# Substitutions at a nanobody interface with clostridial HPr

A histidine on a β-strand of the target, the phosphocarrier protein HPr from Clostridia, marks the site examined here. Its ring can both stack against hydrophobic groups and form hydrogen bonds, and the starting nanobody meets it with CDR1 and CDR2. All structures and binding effects described here come from computation rather than measurement.

Target sequence: MVSEKVIVLNPTGLHARPAAQLIKTAAQFKSHIIISKDNQQGSAKSLIALLGLGIRQGTEITVMAEGPDEEDALSSLIELIRSGFGELKSY

Starting nanobody: QVQLQESGGGLVQPGGSLRLSCAASGSGAHLYVFGWYRQPPGKQREWVATIFSRGSTNYADSVKGRFAISRDNAKNTVYLQMNDLKPEDTAVYYCNAQRDTYNSWGQGTQVTVSS

This is the structural model for those sequences.
Amino acid sequence: MVSEKVIVLNPTGLHARPAAQLIKTAAQFKSHIIISKDNQQGSAKSLIALLGLGIRQGTEITVMAEGPDEEDALSSLIELIRSGFGELKSY
Amino acid sequence: QVQLQESGGGLVQPGGSLRLSCAASGSGAHLYVFGWYRQPPGKQREWVATIFSRGSTNYADSVKGRFAISRDNAKNTVYLQMNDLKPEDTAVYYCNAQRDTYNSWGQGTQVTVSS
Repeated sequence: MVSEKVIVLNPTGLHARPAAQLIKTAAQFKSHIIISKDNQQGSAKSLIALLGLGIRQGTEITVMAEGPDEEDALSSLIELIRSGFGELKSY
Repeated sequence: QVQLQESGGGLVQPGGSLRLSCAASGSGAHLYVFGWYRQPPGKQREWVATIFSRGSTNYADSVKGRFAISRDNAKNTVYLQMNDLKPEDTAVYYCNAQRDTYNSWGQGTQVTVSS
């Protein structure tokens, strides 16, 4: 199992379109991928679980991956989250 | 899909211990990530502990050092050993199983910590 903490930087957090992007990326991997926030956890492959976490801009989360492609899964999701889902200004 | 049945809840005094069990039925139960959640009276359900299919564990800060999650894949059963119980641990405890998009919950078992 590998894990990394990351701060969600984009204005809408992990709602609607960012949540859909995260799930699409997570679904490409065989590993289990769990998002942890405070006293809540949910699968990064489940829209209902992910939206239920209520992750907003500025929230620190932990991404955890366990499986045959765990390092690639973690790296890809951390990069996606840090990119801001196309919502960050590039000026 | 798996079906989950919790057991082992009850009334216990502060400082006591309980062991919760979650029996999983259905094909491929050993491939699931299991977790324990709890819902204290009048509060939202909160995460307690997770055990991955390969045995890695993760705990909420409020229970670290007191609770231990484990699994027995031969019996398709997940356990929560709860030690040094406090009144704040009073809740309905739920077992959860996840795999890809699948997500299953048990019906819950009541734990009451009171003198």

Residues are numbered sequentially along each chain, not by an antibody scheme. The histidine is target His32, beside a hydrophobic patch of Met1, Ile34 and Met64. CDR2 covers this patch and hydrogen-bonds to target Glu66, the framework engages target Asn39 to Gln41, and CDR3 reaches target Ser43 and Lys45. Each mutant is made from, and compared with, the parent sequence, meaning the best design so far.

## The hydrophobic patch and the base of CDR3

According to the prediction, F52I makes the binder far worse at holding the target. Binder Phe52 lies against target Met1, His32, Ile34, Met64 and Glu66, whereas the mutant cannot be placed reliably. Isoleucine is also hydrophobic, so the patch probably needs the reach and flat face of the ring. Phe52 stays.

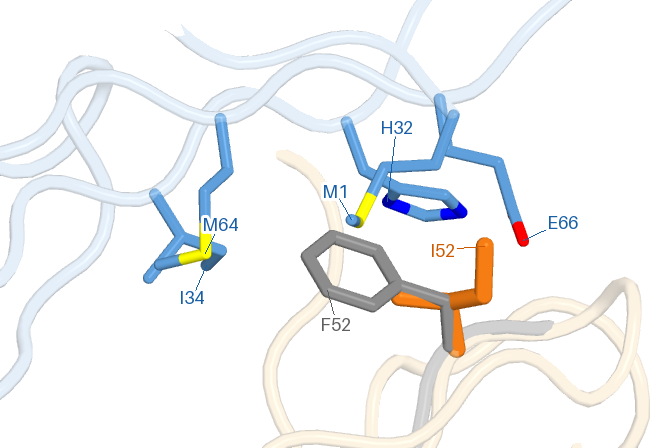
F52I is laid onto the parent pose among target Met1, His32, Ile34, Met64 and Glu66, with the old side chain gray, the new one orange and target residues blue. The close-ups each come from a single predicted structure, whose polar contacts are dashed; the discussion ignores those that don't recur across predictions.

Swapping in V33H, S56L and Q98I is expected to leave a much weaker binder. In the parent sequence, Val33 rests on target His32, Ser56 rests on target Met1, and Gln98 hydrogen-bonds to the backbone of target Ser43. Isoleucine cannot make that bond and histidine may crowd His32, but without a dependable complex the cause is unresolved. The set is discarded.

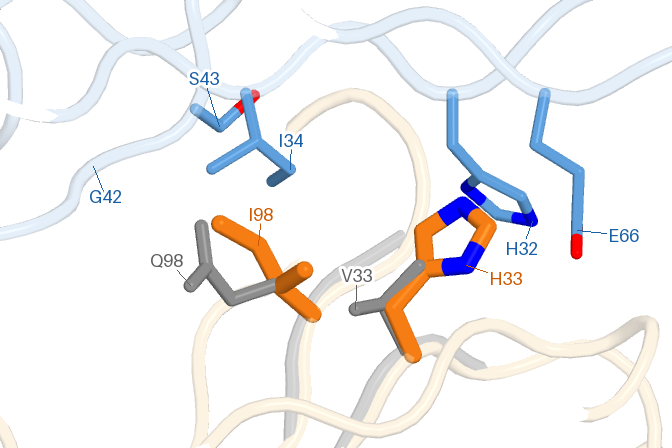
Q98I and V33H are overlaid on the parent pose near target His32, Ile34 and Ser43.

The predicted effect of F52L, G55R and Q98I on affinity is strongly detrimental, and none is kept. The binder gives up its ring on the hydrophobic patch and the amide that bonds to target Ser43, while arginine replaces a glycine that grazes target Glu66. No clear binding mode emerges, and any of these changes could be responsible.

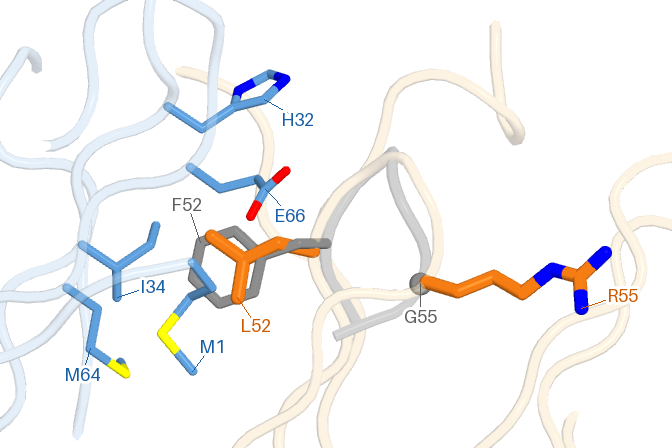
F52L and G55R are shown with target Met1, His32, Ile34, Met64 and Glu66.

In the model, Q98N makes the binder better at holding the target. Binder Asn98, shorter by one methylene, loses the hydrogen bond to target Ser43 and only brushes that residue, His32 and Ile34. The contacts do not explain the gain, though a smaller amide may fit more easily. This mutant becomes the parent sequence.

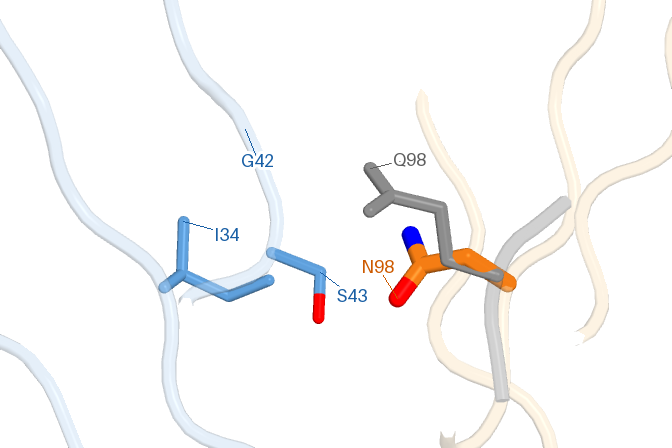
Q98N is shown beside target Ile34, Gly42 and Ser43.

## The loops around target His32 and Glu66

Introducing F52G, S56T and R99F is predicted to give a far weaker binder. In the parent sequence, Phe52 and Arg99 both lean on target His32, and Ser56 meets target Met1. The mutant has no trustworthy placement and is dropped. A cavity left by the missing Phe52 ring is a plausible cause, though not an isolated one.

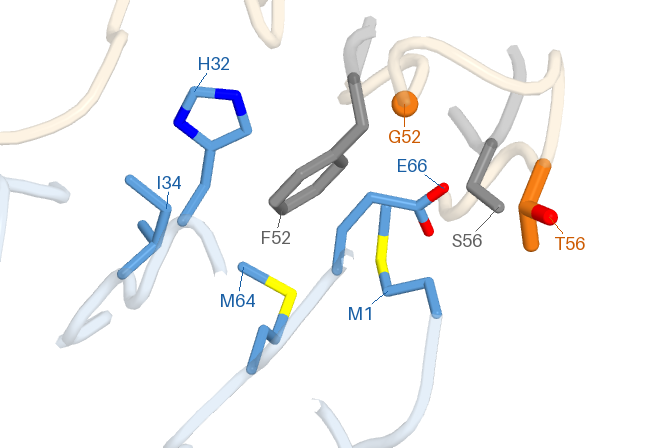
F52G and S56T appear with target Met1, His32, Ile34, Met64 and Glu66.

For L31Y, F52Y and S53R together, the computed effect on affinity is severely detrimental. Before substitution, the backbone of binder Leu31 bonds to target His32, Phe52 covers the patch, and Ser53 bonds to target Glu66 through both backbone and hydroxyl. Each replacement is larger, so crowding may explain why no convincing complex forms. The parent sequence stands.

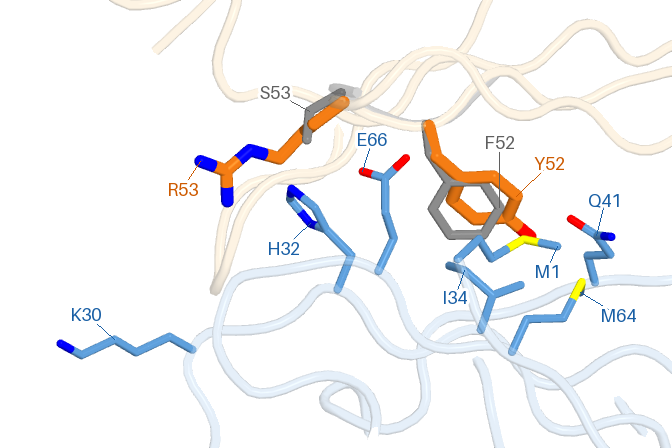
F52Y and S53R are superimposed on the parent pose near target Met1, His32, Ile34, Met64 and Glu66.

The prediction has Y32K, S53D and N98F making the binder much worse at holding the target. Binder Tyr32 has no steady target contact, but Asp53 would bring a negative charge beside target Glu66, and Phe98 would add bulk where asparagine touches lightly. Repulsion and crowding remain inferences because the mutant's position is uncertain. It is not retained.

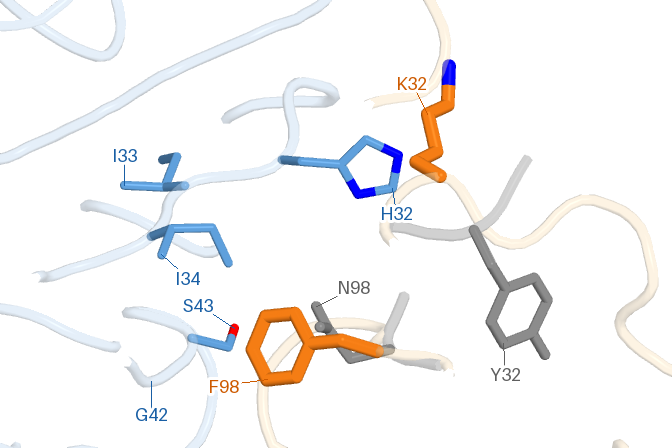
N98F and Y32K are laid onto the parent pose beside target His32, Ile34 and Ser43.

Swapping in S53L and R54Y is expected to leave a weaker binder. Both positions keep their backbone hydrogen bonds to target Glu66. However, binder Leu53 trades the hydroxyl bond to Glu66 for packing against target His32, and Tyr54 lacks the arginine's contact with target Gly67. New contacts from binder Glu46 to target Asn39 and from binder Asp100 to target Ser43 apparently do not compensate, and the pair is set aside.

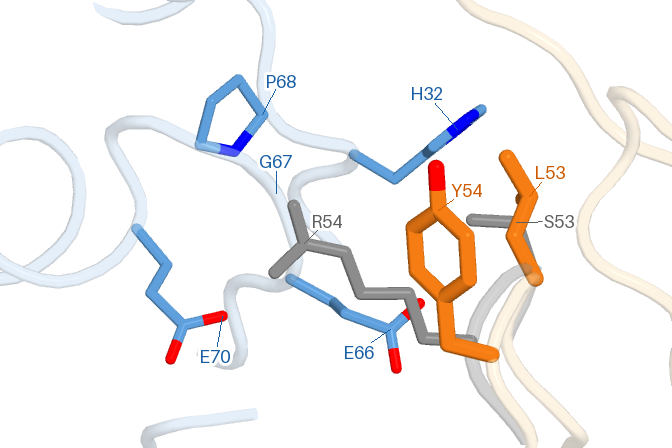
R54Y and S53L are shown with target His32, Glu66, Gly67 and Pro68.

The modelled effect of L31N, S53N and S56F on affinity is strongly detrimental. The original residues contact target His32, Glu66 and Met1, respectively, while the mutant finds no reliable orientation. The two CDR2 serines may occupy spaces too tight for these replacements. The parent sequence is unchanged.

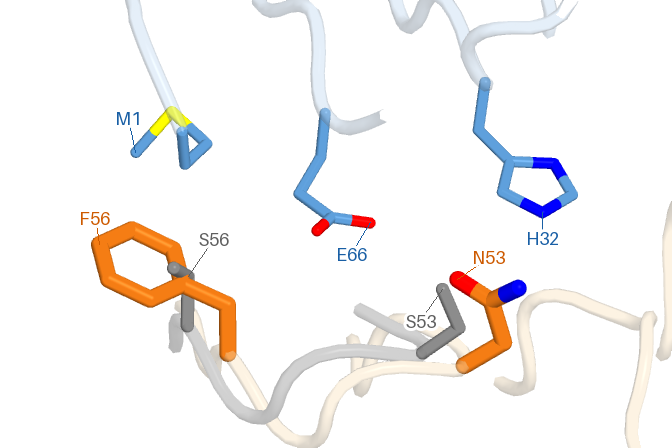
S53N and S56F appear beside target Met1, His32 and Glu66.

## CDR3, CDR1 and the rim of the site

According to the prediction, L31E, N98P and T101S make the binder far worse at holding the target. Binder Leu31 bonds to target His32 through its backbone, while Asn98 and Thr101 make only glancing contacts, the latter with target Lys45. Proline may distort the base of CDR3, but there is no dependable complex to confirm this. None is carried forward.

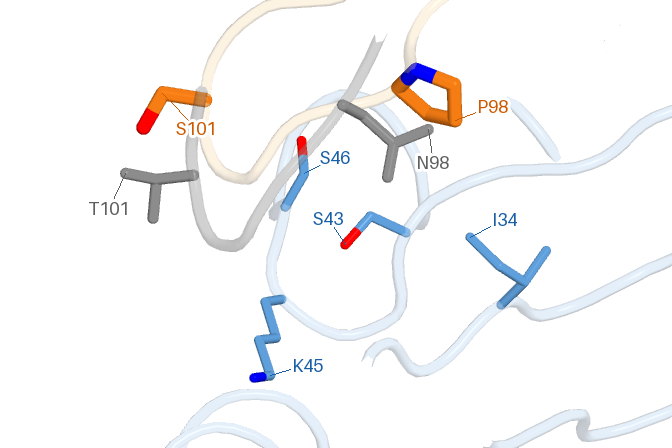
N98P and T101S are shown with target Ile34, Ser43, Lys45 and Ser46.

Introducing R99K and Y102L is predicted to give a stronger binder. Binder Lys99 rests on target His32 as the arginine does, and neither residue at position 102 contacts the target steadily. Binder Phe52 regains its starting contact with target Met64, suggesting a subtle reseating that cannot be credited to either substitution alone. Both enter the parent sequence.

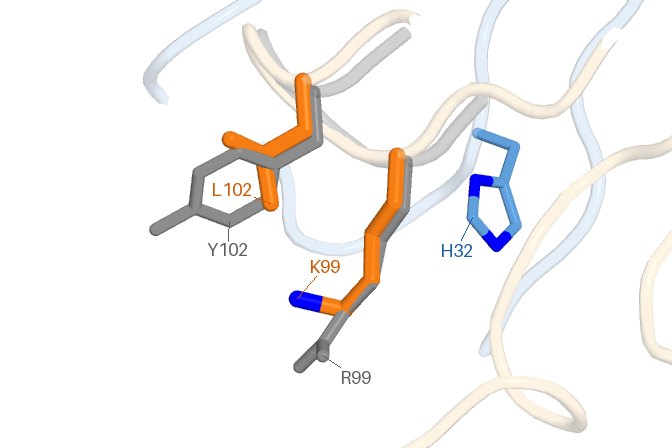
R99K and Y102L are shown with target His32.

The expected effect of V33L, S53R and T101Y on affinity is severely detrimental. Larger side chains replace those facing target His32, Glu66 and Lys45, and the mutant cannot be positioned with confidence. Although arginine could in principle pair with Glu66, both mutants containing S53R fare badly, perhaps for lack of room. This set is dropped.

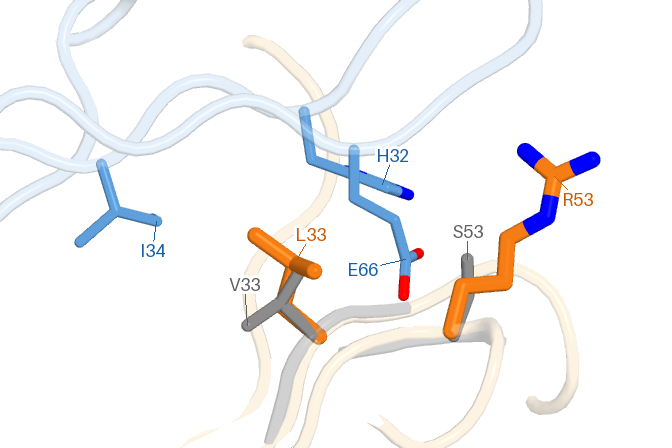
S53R and V33L are overlaid on the parent pose near target His32, Ile34 and Glu66.

In the model, T101Y alone makes the binder worse at holding the target. Binder Thr101 grazes target Lys45, and tyrosine adds only a light touch on target Ser46. Hydrogen bonds appear from binder Ser53, Ser56 and Asp100 to target His32, Glu66 and Ser43, respectively, so the contacts do not account for the decline. Thr101 stays.

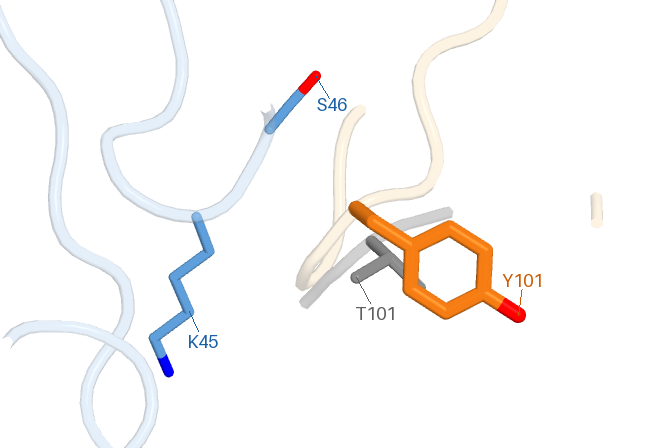
T101Y is shown beside target Lys45 and Ser46.

Swapping in A29V together with T101Y is expected to leave a weaker binder. Binder position 29 has no steady target contact before or after, and Tyr101 again skims target Lys45 and Ser46. Binder Ser56 gains a hydrogen bond to target Glu66, while Phe52 loses touch with target Met64. Given its effect alone, T101Y may be enough to explain the result. Neither is kept.

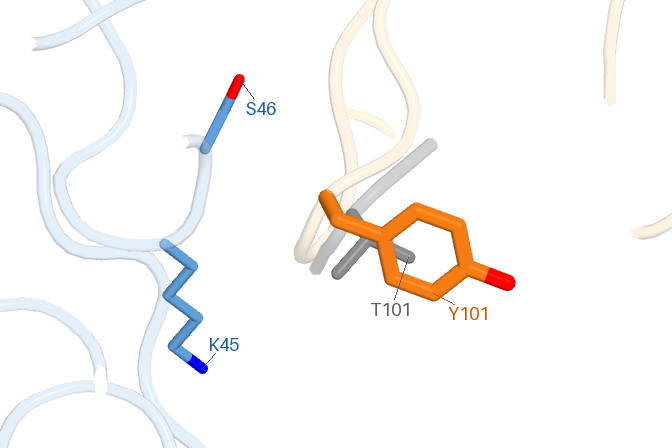
T101Y in the double mutant is shown with target Lys45 and Ser46.

For L31F, G55S and T101V, the computed effect on affinity is strongly detrimental. The backbone bond to target His32 and the light contacts with target Glu66 and Lys45 all persist, leaving the loss unexplained. One possibility is that CDR2 needs a backbone shape that glycine adopts most easily. The parent sequence stands.

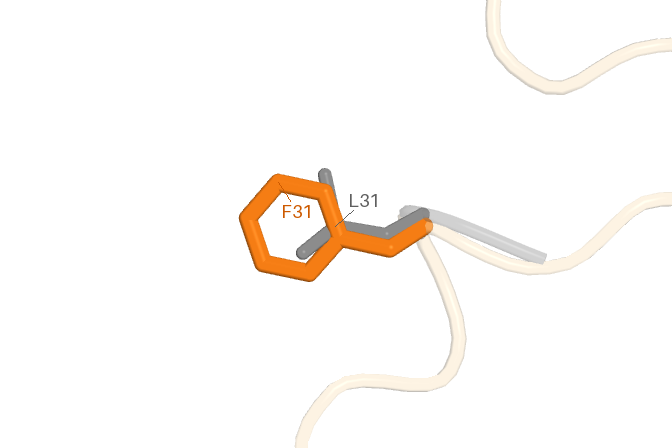
L31F is shown with no target residue near enough to draw.

The prediction has A29V, L31D and N103E making the binder better at holding the target. Binder Asp31 keeps the backbone bond to target His32, and positions 29 and 103 still lack steady target contacts. Binder Ser56 gains a hydrogen bond to target Glu66, but that bond also appears in less favorable mutants. The benefit may be indirect, through loop shape or added negative charge. All three substitutions join the parent sequence.

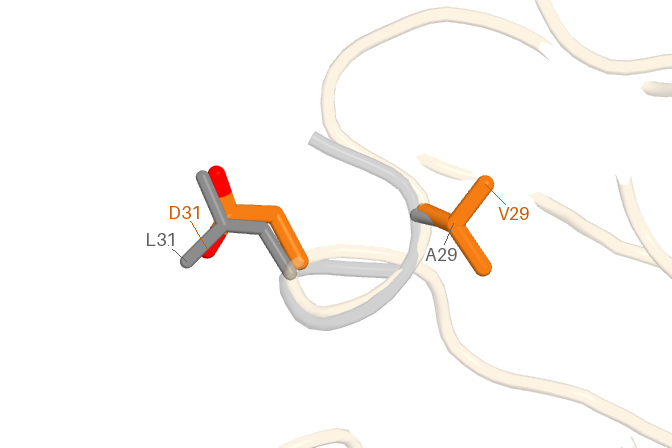
L31D and A29V are shown with no target residue close enough to include.

Introducing D100S is predicted to give a far weaker binder. Binder Asp100 forms a salt bridge with target Lys45 and a backbone hydrogen bond to target Ser43, whereas the mutant has no credible placement. Serine keeps the backbone but lacks the charge, which points to the salt bridge as an anchor for CDR3. Asp100 is retained.

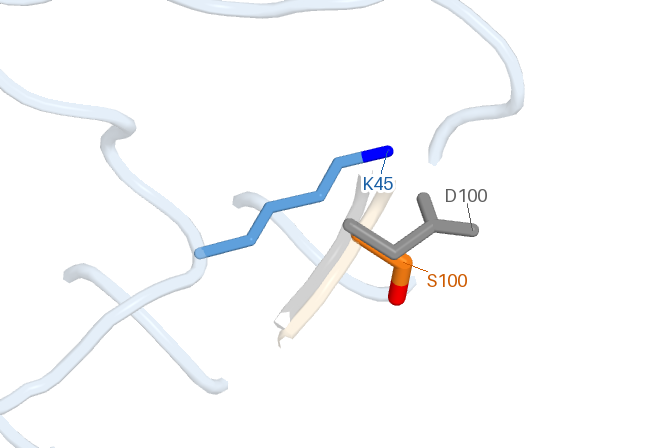
D100S is shown beside target Lys45.

## The interface as a whole

The best design carries A29V, L31D, Q98N, R99K, Y102L and N103E. It is predicted to bind far better than the starting nanobody, and its interface is modelled with moderate confidence.

Final sequence: QVQLQESGGGLVQPGGSLRLSCAASGSGVHDYVFGWYRQPPGKQREWVATIFSRGSTNYADSVKGRFAISRDNAKNTVYLQMNDLKPEDTAVYYCNANKDTLESWGQGTQVTVSS

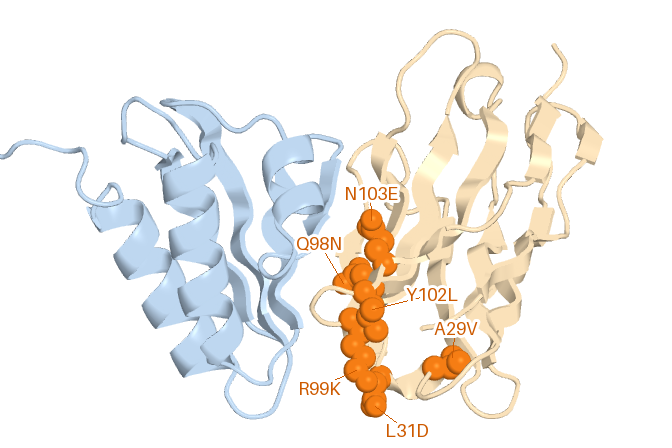
The final complex is shown with the target pale blue, the binder pale orange and side chains that differ from the start as orange spheres.

The predictions favor a binder with phenylalanine at position 52, over target His32 and the hydrophobic patch, and aspartate at position 100, opposite target Lys45. Single substitutions support both choices, as well as asparagine over glutamine at 98 and threonine over tyrosine at 101. Combined substitutions suggest, less firmly, keeping binder Val33, Ser53, Gly55 and Ser56 small, with the CDR2 backbone at 53 and 54 bonded to target Glu66. Binder Tyr37, Arg45, Trp47, Thr50 and Asn58 hydrogen-bond to target Asn39 through Gln41, although no mutant tests them.

The changes to avoid are loss of the Phe52 ring, loss of the Asp100 charge and, probably, added bulk in CDR2. The predicted gains accompany conservative shortening at binder positions 98 and 99 and grouped substitutions at peripheral positions, all of which leave the central contacts in place.